The target is a DUF2789 domain-containing protein from Marinomonas. Its site is mostly helical, with hydrophobic side chains bordered by charged and polar ones.

Target sequence: METQVHSINALFEQLGLDGTKRGIEKFVVASAPIPSHVNLWDAPIWTEAQATALKQMKADDADWSEVVDQLDVMLRA

The binder is a nanobody (VHH), starting from: QVKLEESGGGLVQAGGSLRLSCAASGRTDDILLMGWFRQTPGKERELVAAILWESGFTHYADSVKGRFTISRDNAKSTVYLQMNSLKPEDTAVYYCAAISIYSPGFYWGPGTQVTVSS

Numbering runs sequentially along each chain, not by an antibody scheme. At the start, the binder's CDR1 meets target Lys21, Ile24 and Met74, and CDR2 reaches Glu25, Val28 and the terminal Ala77. CDR3 spans from target Ile8 and Asn9 to the helix bearing Glu66 and Gln70. Every structure and outcome here is a computed view of the interface, not a lab measurement.

## Variant 1: H59F

H59F, in CDR2, leaves the binder's predicted hold on the target about as it was. Histidine hydrogen-bonds to the backbone of target Ala77. Phenylalanine gives up that bond, stays against Ala77 and adds packing on target Val28 and Met74, apparently an even trade. The starting design remains the running best.

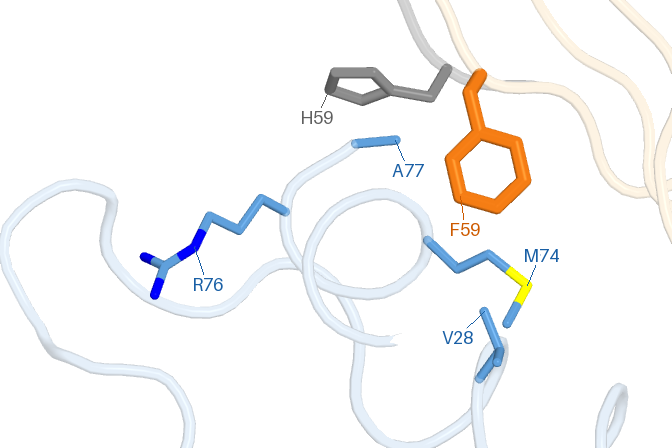
H59F is shown with the old side chain in gray, the new one in orange and target Val28, Met74, Arg76 and Ala77 in blue. In every panel, a dashed line is a polar contact in that particular model; the text goes by what most predictions agree on, which may be fewer bonds.

## Variant 2: E54N

I'd call E54N, in CDR2, a predicted winner for binding. Glutamate forms a salt bridge with target Lys21 but also lies against the like-charged target Glu25. Asparagine loses the bridge and hydrogen-bonds to Glu25 through its side chain. Relief of charge repulsion plausibly outweighs the lost bridge. E54N is carried forward.

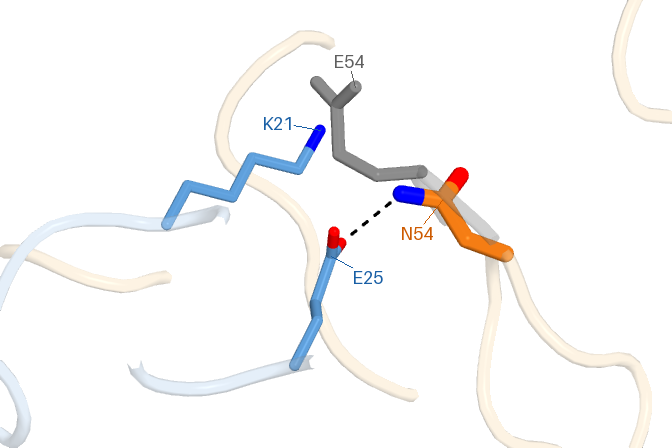
E54N is shown with target Lys21 and Glu25.

## Variant 3: F57S

Given F57S, in CDR2, the binder is expected to bind the target better. Phenylalanine has no consistent contact with the target, whereas serine settles against target Ala77. A small side chain may fit more easily beside the end of the target chain. The change is kept, although binder Asn54 loses its hydrogen bond to target Glu25.

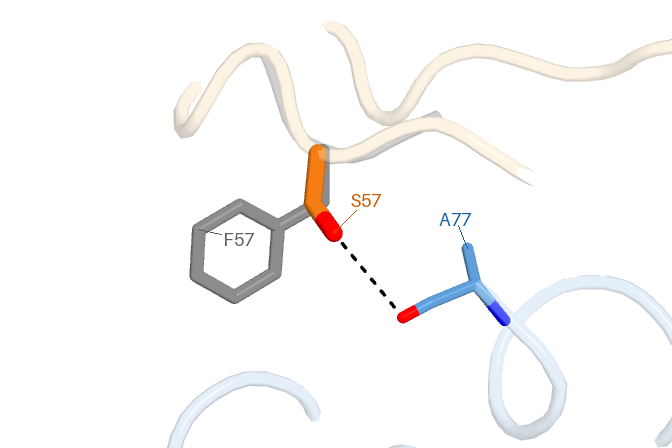
F57S is shown with target Ala77.

## Variant 4: I99Q and I101Y

With I99Q and I101Y in CDR3, the binder is predicted to bind much less strongly. Binder Gln99 touches target Gln70 and Met74, as isoleucine does. Binder Ile101 pairs its backbone with those of target Ile8 and Asn9; tyrosine loses this pairing and bonds to the backbone of target Gly19 instead. The lost pairing is a plausible cause, but neither change is tested alone. Both are dropped.

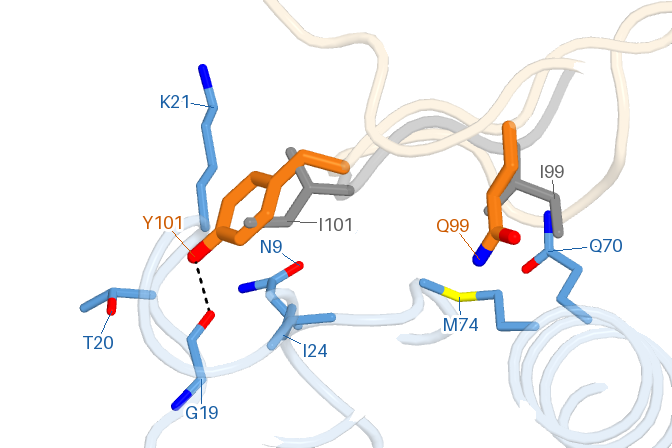
I99Q and I101Y are shown with target Asn9, Gly19, Thr20, Lys21, Ile24, Gln70 and Met74.

## Variant 5: I99S

The computed binding call for I99S is essentially no change. Isoleucine rests against target Gln70 and Met74, while serine lets go of Met74 and hydrogen-bonds to Gln70. The new bond may offset the lost packing and the lost backbone bonds from binder Gly105 and Phe106 to target Gln70 and Glu66. The running best keeps Ile99.

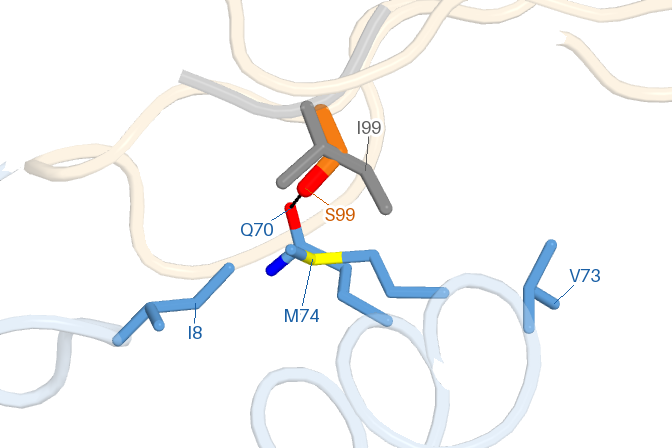
I99S is shown with target Ile8, Gln70, Val73 and Met74.

## Variant 6: L52Y

L52Y, in CDR2, leaves the modelled hold far looser than that of the running best. Both side chains lie against target Val28, Met74 and Ala77, so these contacts do not explain the drop. Perhaps this nonpolar patch accommodates leucine better than a larger, rigid ring with a hydroxyl. Leucine stays.

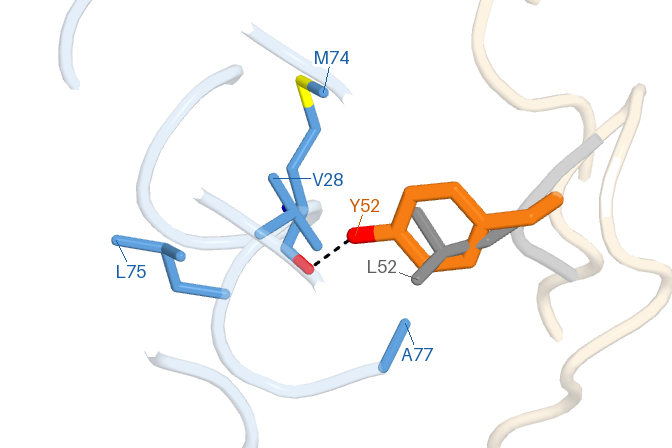
L52Y is shown with target Val28, Met74, Leu75 and Ala77.

## Variant 7: A50W and I99F

I'd call A50W with I99F a heavy loser for predicted binding. In the running best, Ala50 of CDR2 only grazes target Val73, and Ile99 of CDR3 meets target Gln70 and Met74. The variant cannot be placed reliably on the target, so its contacts are unknown. Crowding by two large rings is one possibility. Neither change is kept.

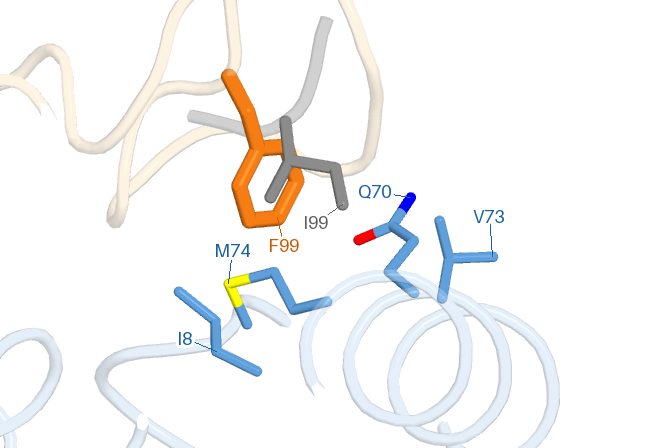
I99F is shown with target Ile8, Gln70, Val73 and Met74.

## Variant 8: I99F

Given I99F alone, the binder is expected to bind far worse. The ring retains target Gln70 and Met74 and also reaches Ile8, but binder Phe106 loses both its backbone bond and its packing with target Glu66. Extra bulk may displace the neighbouring part of CDR3, which would fit the tolerance for serine here. The change is discarded.

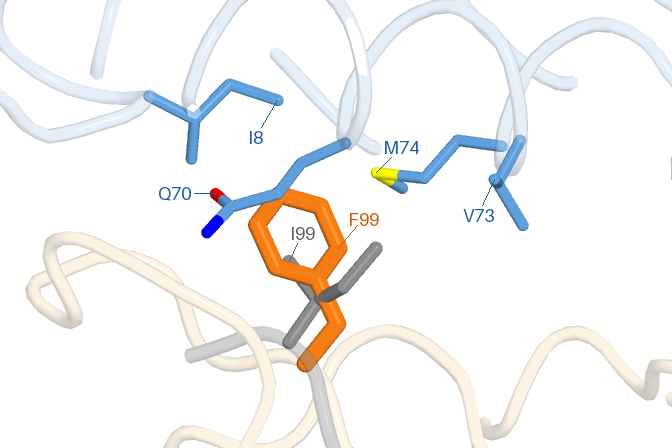
I99F is shown beside target Ile8, Gln70, Val73 and Met74.

## Variant 9: F106L

With F106L in CDR3, the binder is predicted to bind much less strongly. Phenylalanine lies along target Glu66 and Gln70, with its backbone bonded to Glu66. Leucine keeps only Gln70, and binder Leu33 and Leu52 lose some packing too. A flat ring may seat against this helix in a way a branched side chain cannot. Phenylalanine stays.

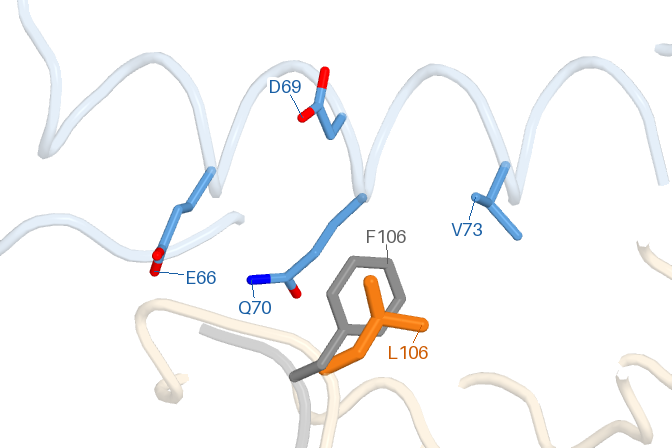
F106L is shown with target Glu66, Asp69, Gln70 and Val73.

## Variant 10: S103Q

The computed binding call for S103Q, in CDR3, is no real change. Serine only skims target Val5 through Ile8 and Gln70, and glutamine is similarly peripheral to His6, Ser7 and Gln70. The longer polar side chain seems to find no firm partner, and it is not adopted.

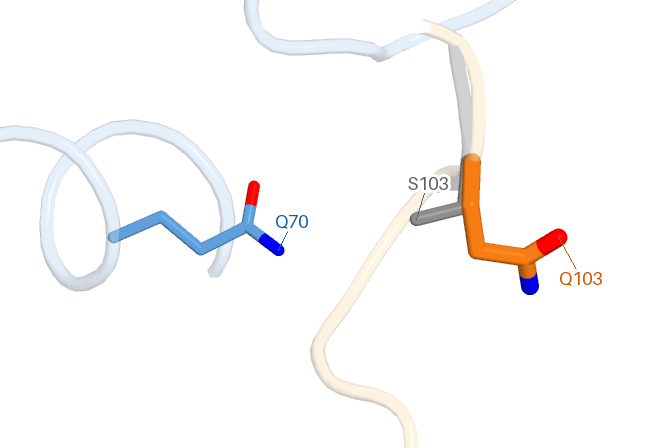
S103Q is shown with target Gln70.

## Variant 11: N54H

N54H leaves the predicted hold about where the running best has it. Histidine sits against target Glu25 just as asparagine does. Neither is negatively charged, which supports the idea that removing the acid matters more here than the exact replacement. The binder keeps Asn54.

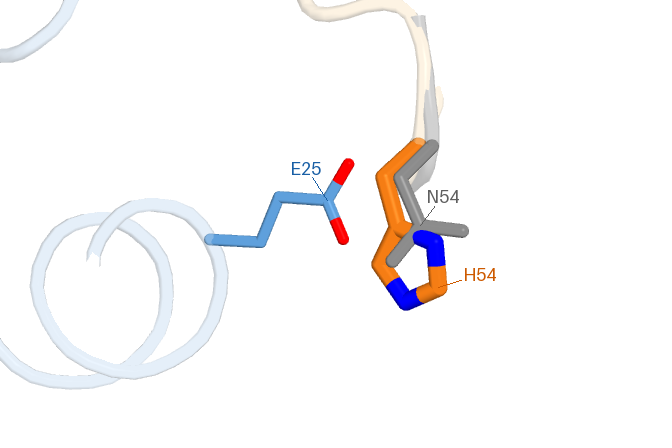
N54H is shown with target Glu25.

## Variant 12: G105S

I'd call G105S, in CDR3, a predicted winner for binding. Glycine's backbone bond to target Gln70 gives way to serine packing against target Glu66. Binder Pro104 now meets target His6, and binder Leu32 trades target Glu25 for Lys21. Serine is less flexible than glycine and may steady the loop while adding contact surface. G105S joins the running best.

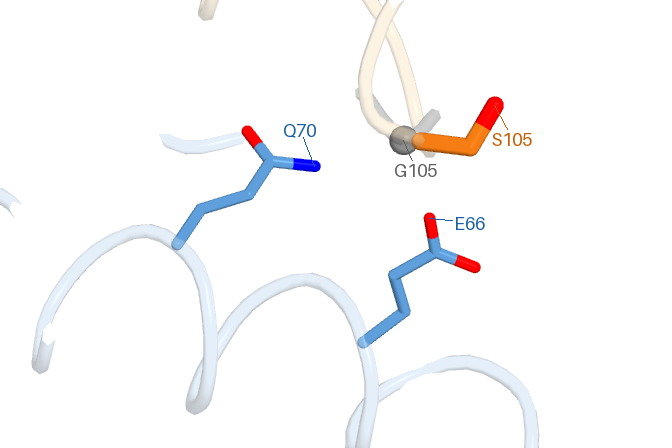
G105S is shown with target Glu66 and Gln70.

## Variant 13: S57W and F106Y

Given S57W and F106Y, the binder is expected to bind worse. Tryptophan extends beyond serine's contact with target Ala77 to Val29 and Ala32. Tyrosine preserves phenylalanine's contacts with target Glu66 and Gln70 but not Asp69. Binder Leu33, His59 and Pro104 lose touch with target Val73, Arg76 and His6, respectively, suggesting that added bulk shifts the binder. This variant cannot separate the changes, and the pair is dropped.

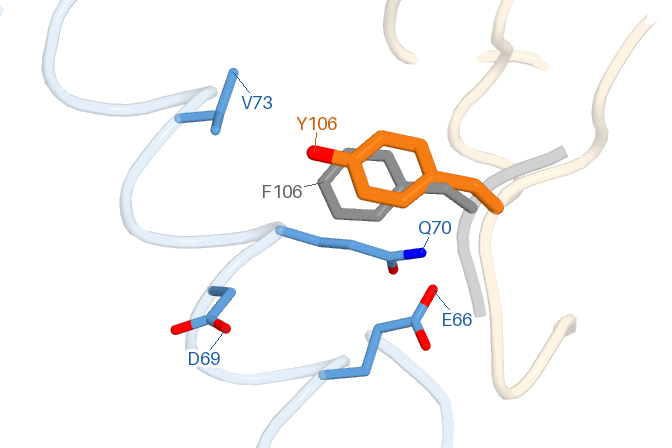
F106Y is shown with target Glu66, Asp69, Gln70 and Val73.

## Variant 14: S103A and F106Y

With S103A and F106Y, the binder is predicted to bind more strongly. Alanine, like serine, only brushes target His6 and Ser7. Tyrosine keeps the backbone bond to target Glu66 and the contact with Gln70, but no longer packs against Glu66 or Asp69. Binder framework residue Leu47 gains target Val73.

These contacts do not clearly explain the gain, and neither change can be credited alone. Both are carried forward. The result also makes tryptophan the likelier problem in variant 13.

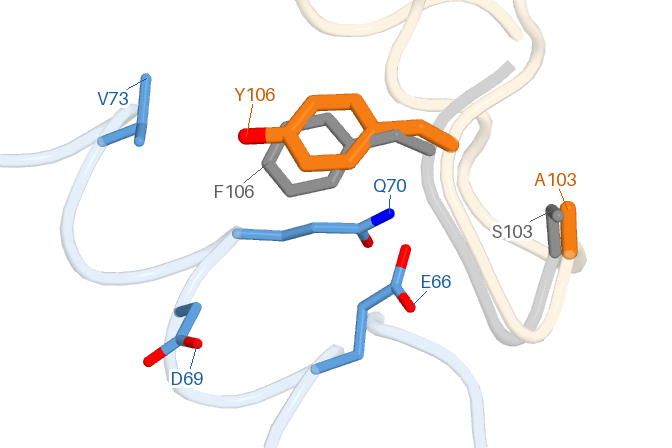
S103A and F106Y are shown with target Glu66, Asp69, Gln70 and Val73.

## Variant 15: Y106I

The computed binding call for Y106I is a large loss. Isoleucine still touches target Gln70 but lacks tyrosine's backbone bond to target Glu66, and binder Leu47, Leu52 and Ser57 each lose packing. That bond also disappears in the neutral variants 1 and 5, so the missing ring seems the better explanation, as with F106L. Tyrosine stays.

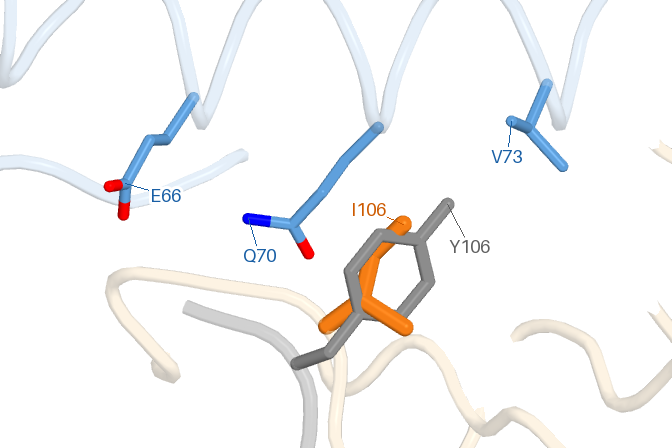
Y106I is shown with target Glu66, Gln70 and Val73.

## Variant 16: S57D

S57D leaves the modelled hold much as it was. Aspartate rests against target Ala77 like serine, and no other contact changes. Compact size appears to matter more than charge at this position. The running best keeps Ser57.

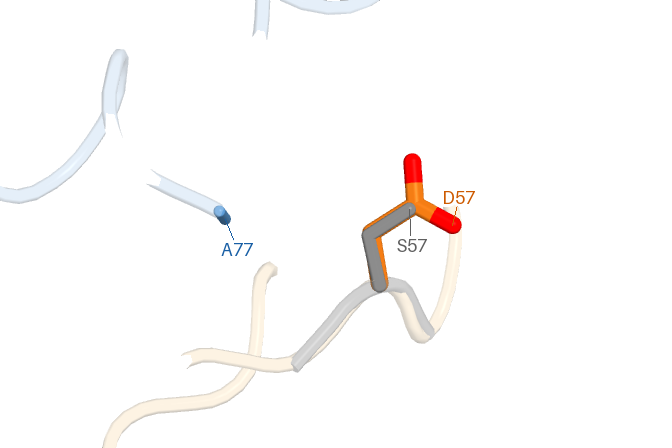
S57D is shown with target Ala77.

## Variant 17: L32V

I'd call L32V, in CDR1, a predicted loser for binding. Leucine bridges target Ile8, Lys21, Ile24 and Met74, whereas the shorter valine misses both isoleucines. Binder Ile101 also loses packing on target Asn9 and Thr20, though it gains a backbone bond to Ser7. Valine probably underfills this hydrophobic spot, and leucine is retained.

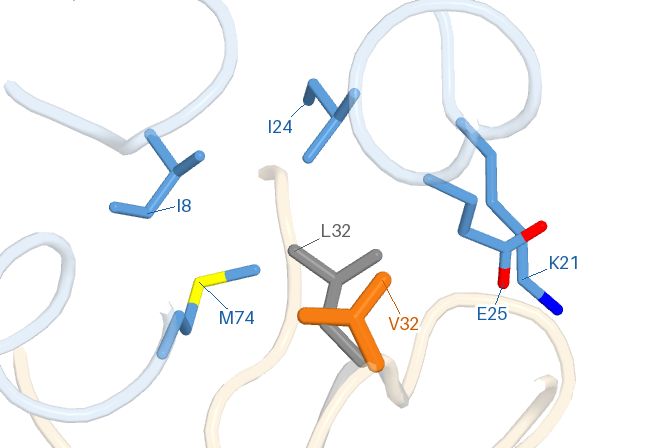
L32V is shown with target Ile8, Lys21, Ile24, Glu25 and Met74.

## The final design

The overall best is variant 14, which carries E54N, F57S, S103A, G105S and F106Y. It is predicted to bind far better than the starting design, with a confidently modelled interface.

Final sequence: QVKLEESGGGLVQAGGSLRLSCAASGRTDDILLMGWFRQTPGKERELVAAILWNSGSTHYADSVKGRFTISRDNAKSTVYLQMNSLKPEDTAVYYCAAISIYAPSYYWGPGTQVTVSS

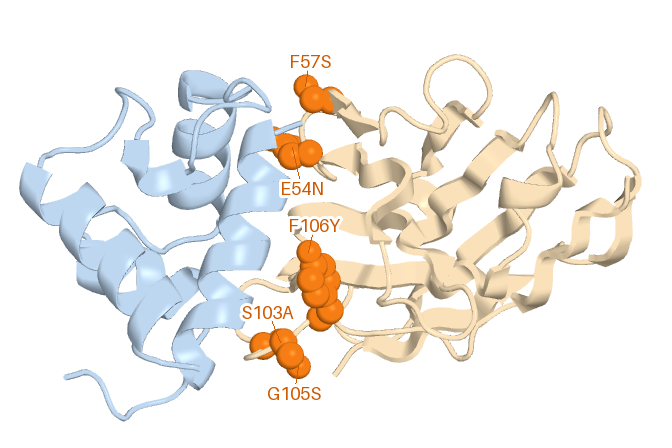
The final complex is shown with the target in pale blue, the binder in pale orange and the side chains that differ from the start as orange spheres.

## What the target wants

The predictions favor a hydrophobic centre built from aliphatic side chains of fitting size. Binder Leu32 reaches target Ile8, Ile24 and Met74, and binder Leu52 covers target Val28, Met74 and Ala77. Binder position 99 accepts isoleucine or serine beside target Gln70.

Elsewhere in CDR3, they favor phenylalanine or tyrosine at 106 and serine over glycine at 105. Binder Ile101 and its backbone pairing with target Ile8 and Asn9 look worth preserving, though that position is never changed alone. In CDR2, they favor a non-acidic polar residue at 54, facing target Glu25, and a small one at 57.

The binder changes to avoid, on these predictions, are large rings at 52, 99 and probably 57, a shorter side chain at 32, and an aliphatic replacement for the ring at 106.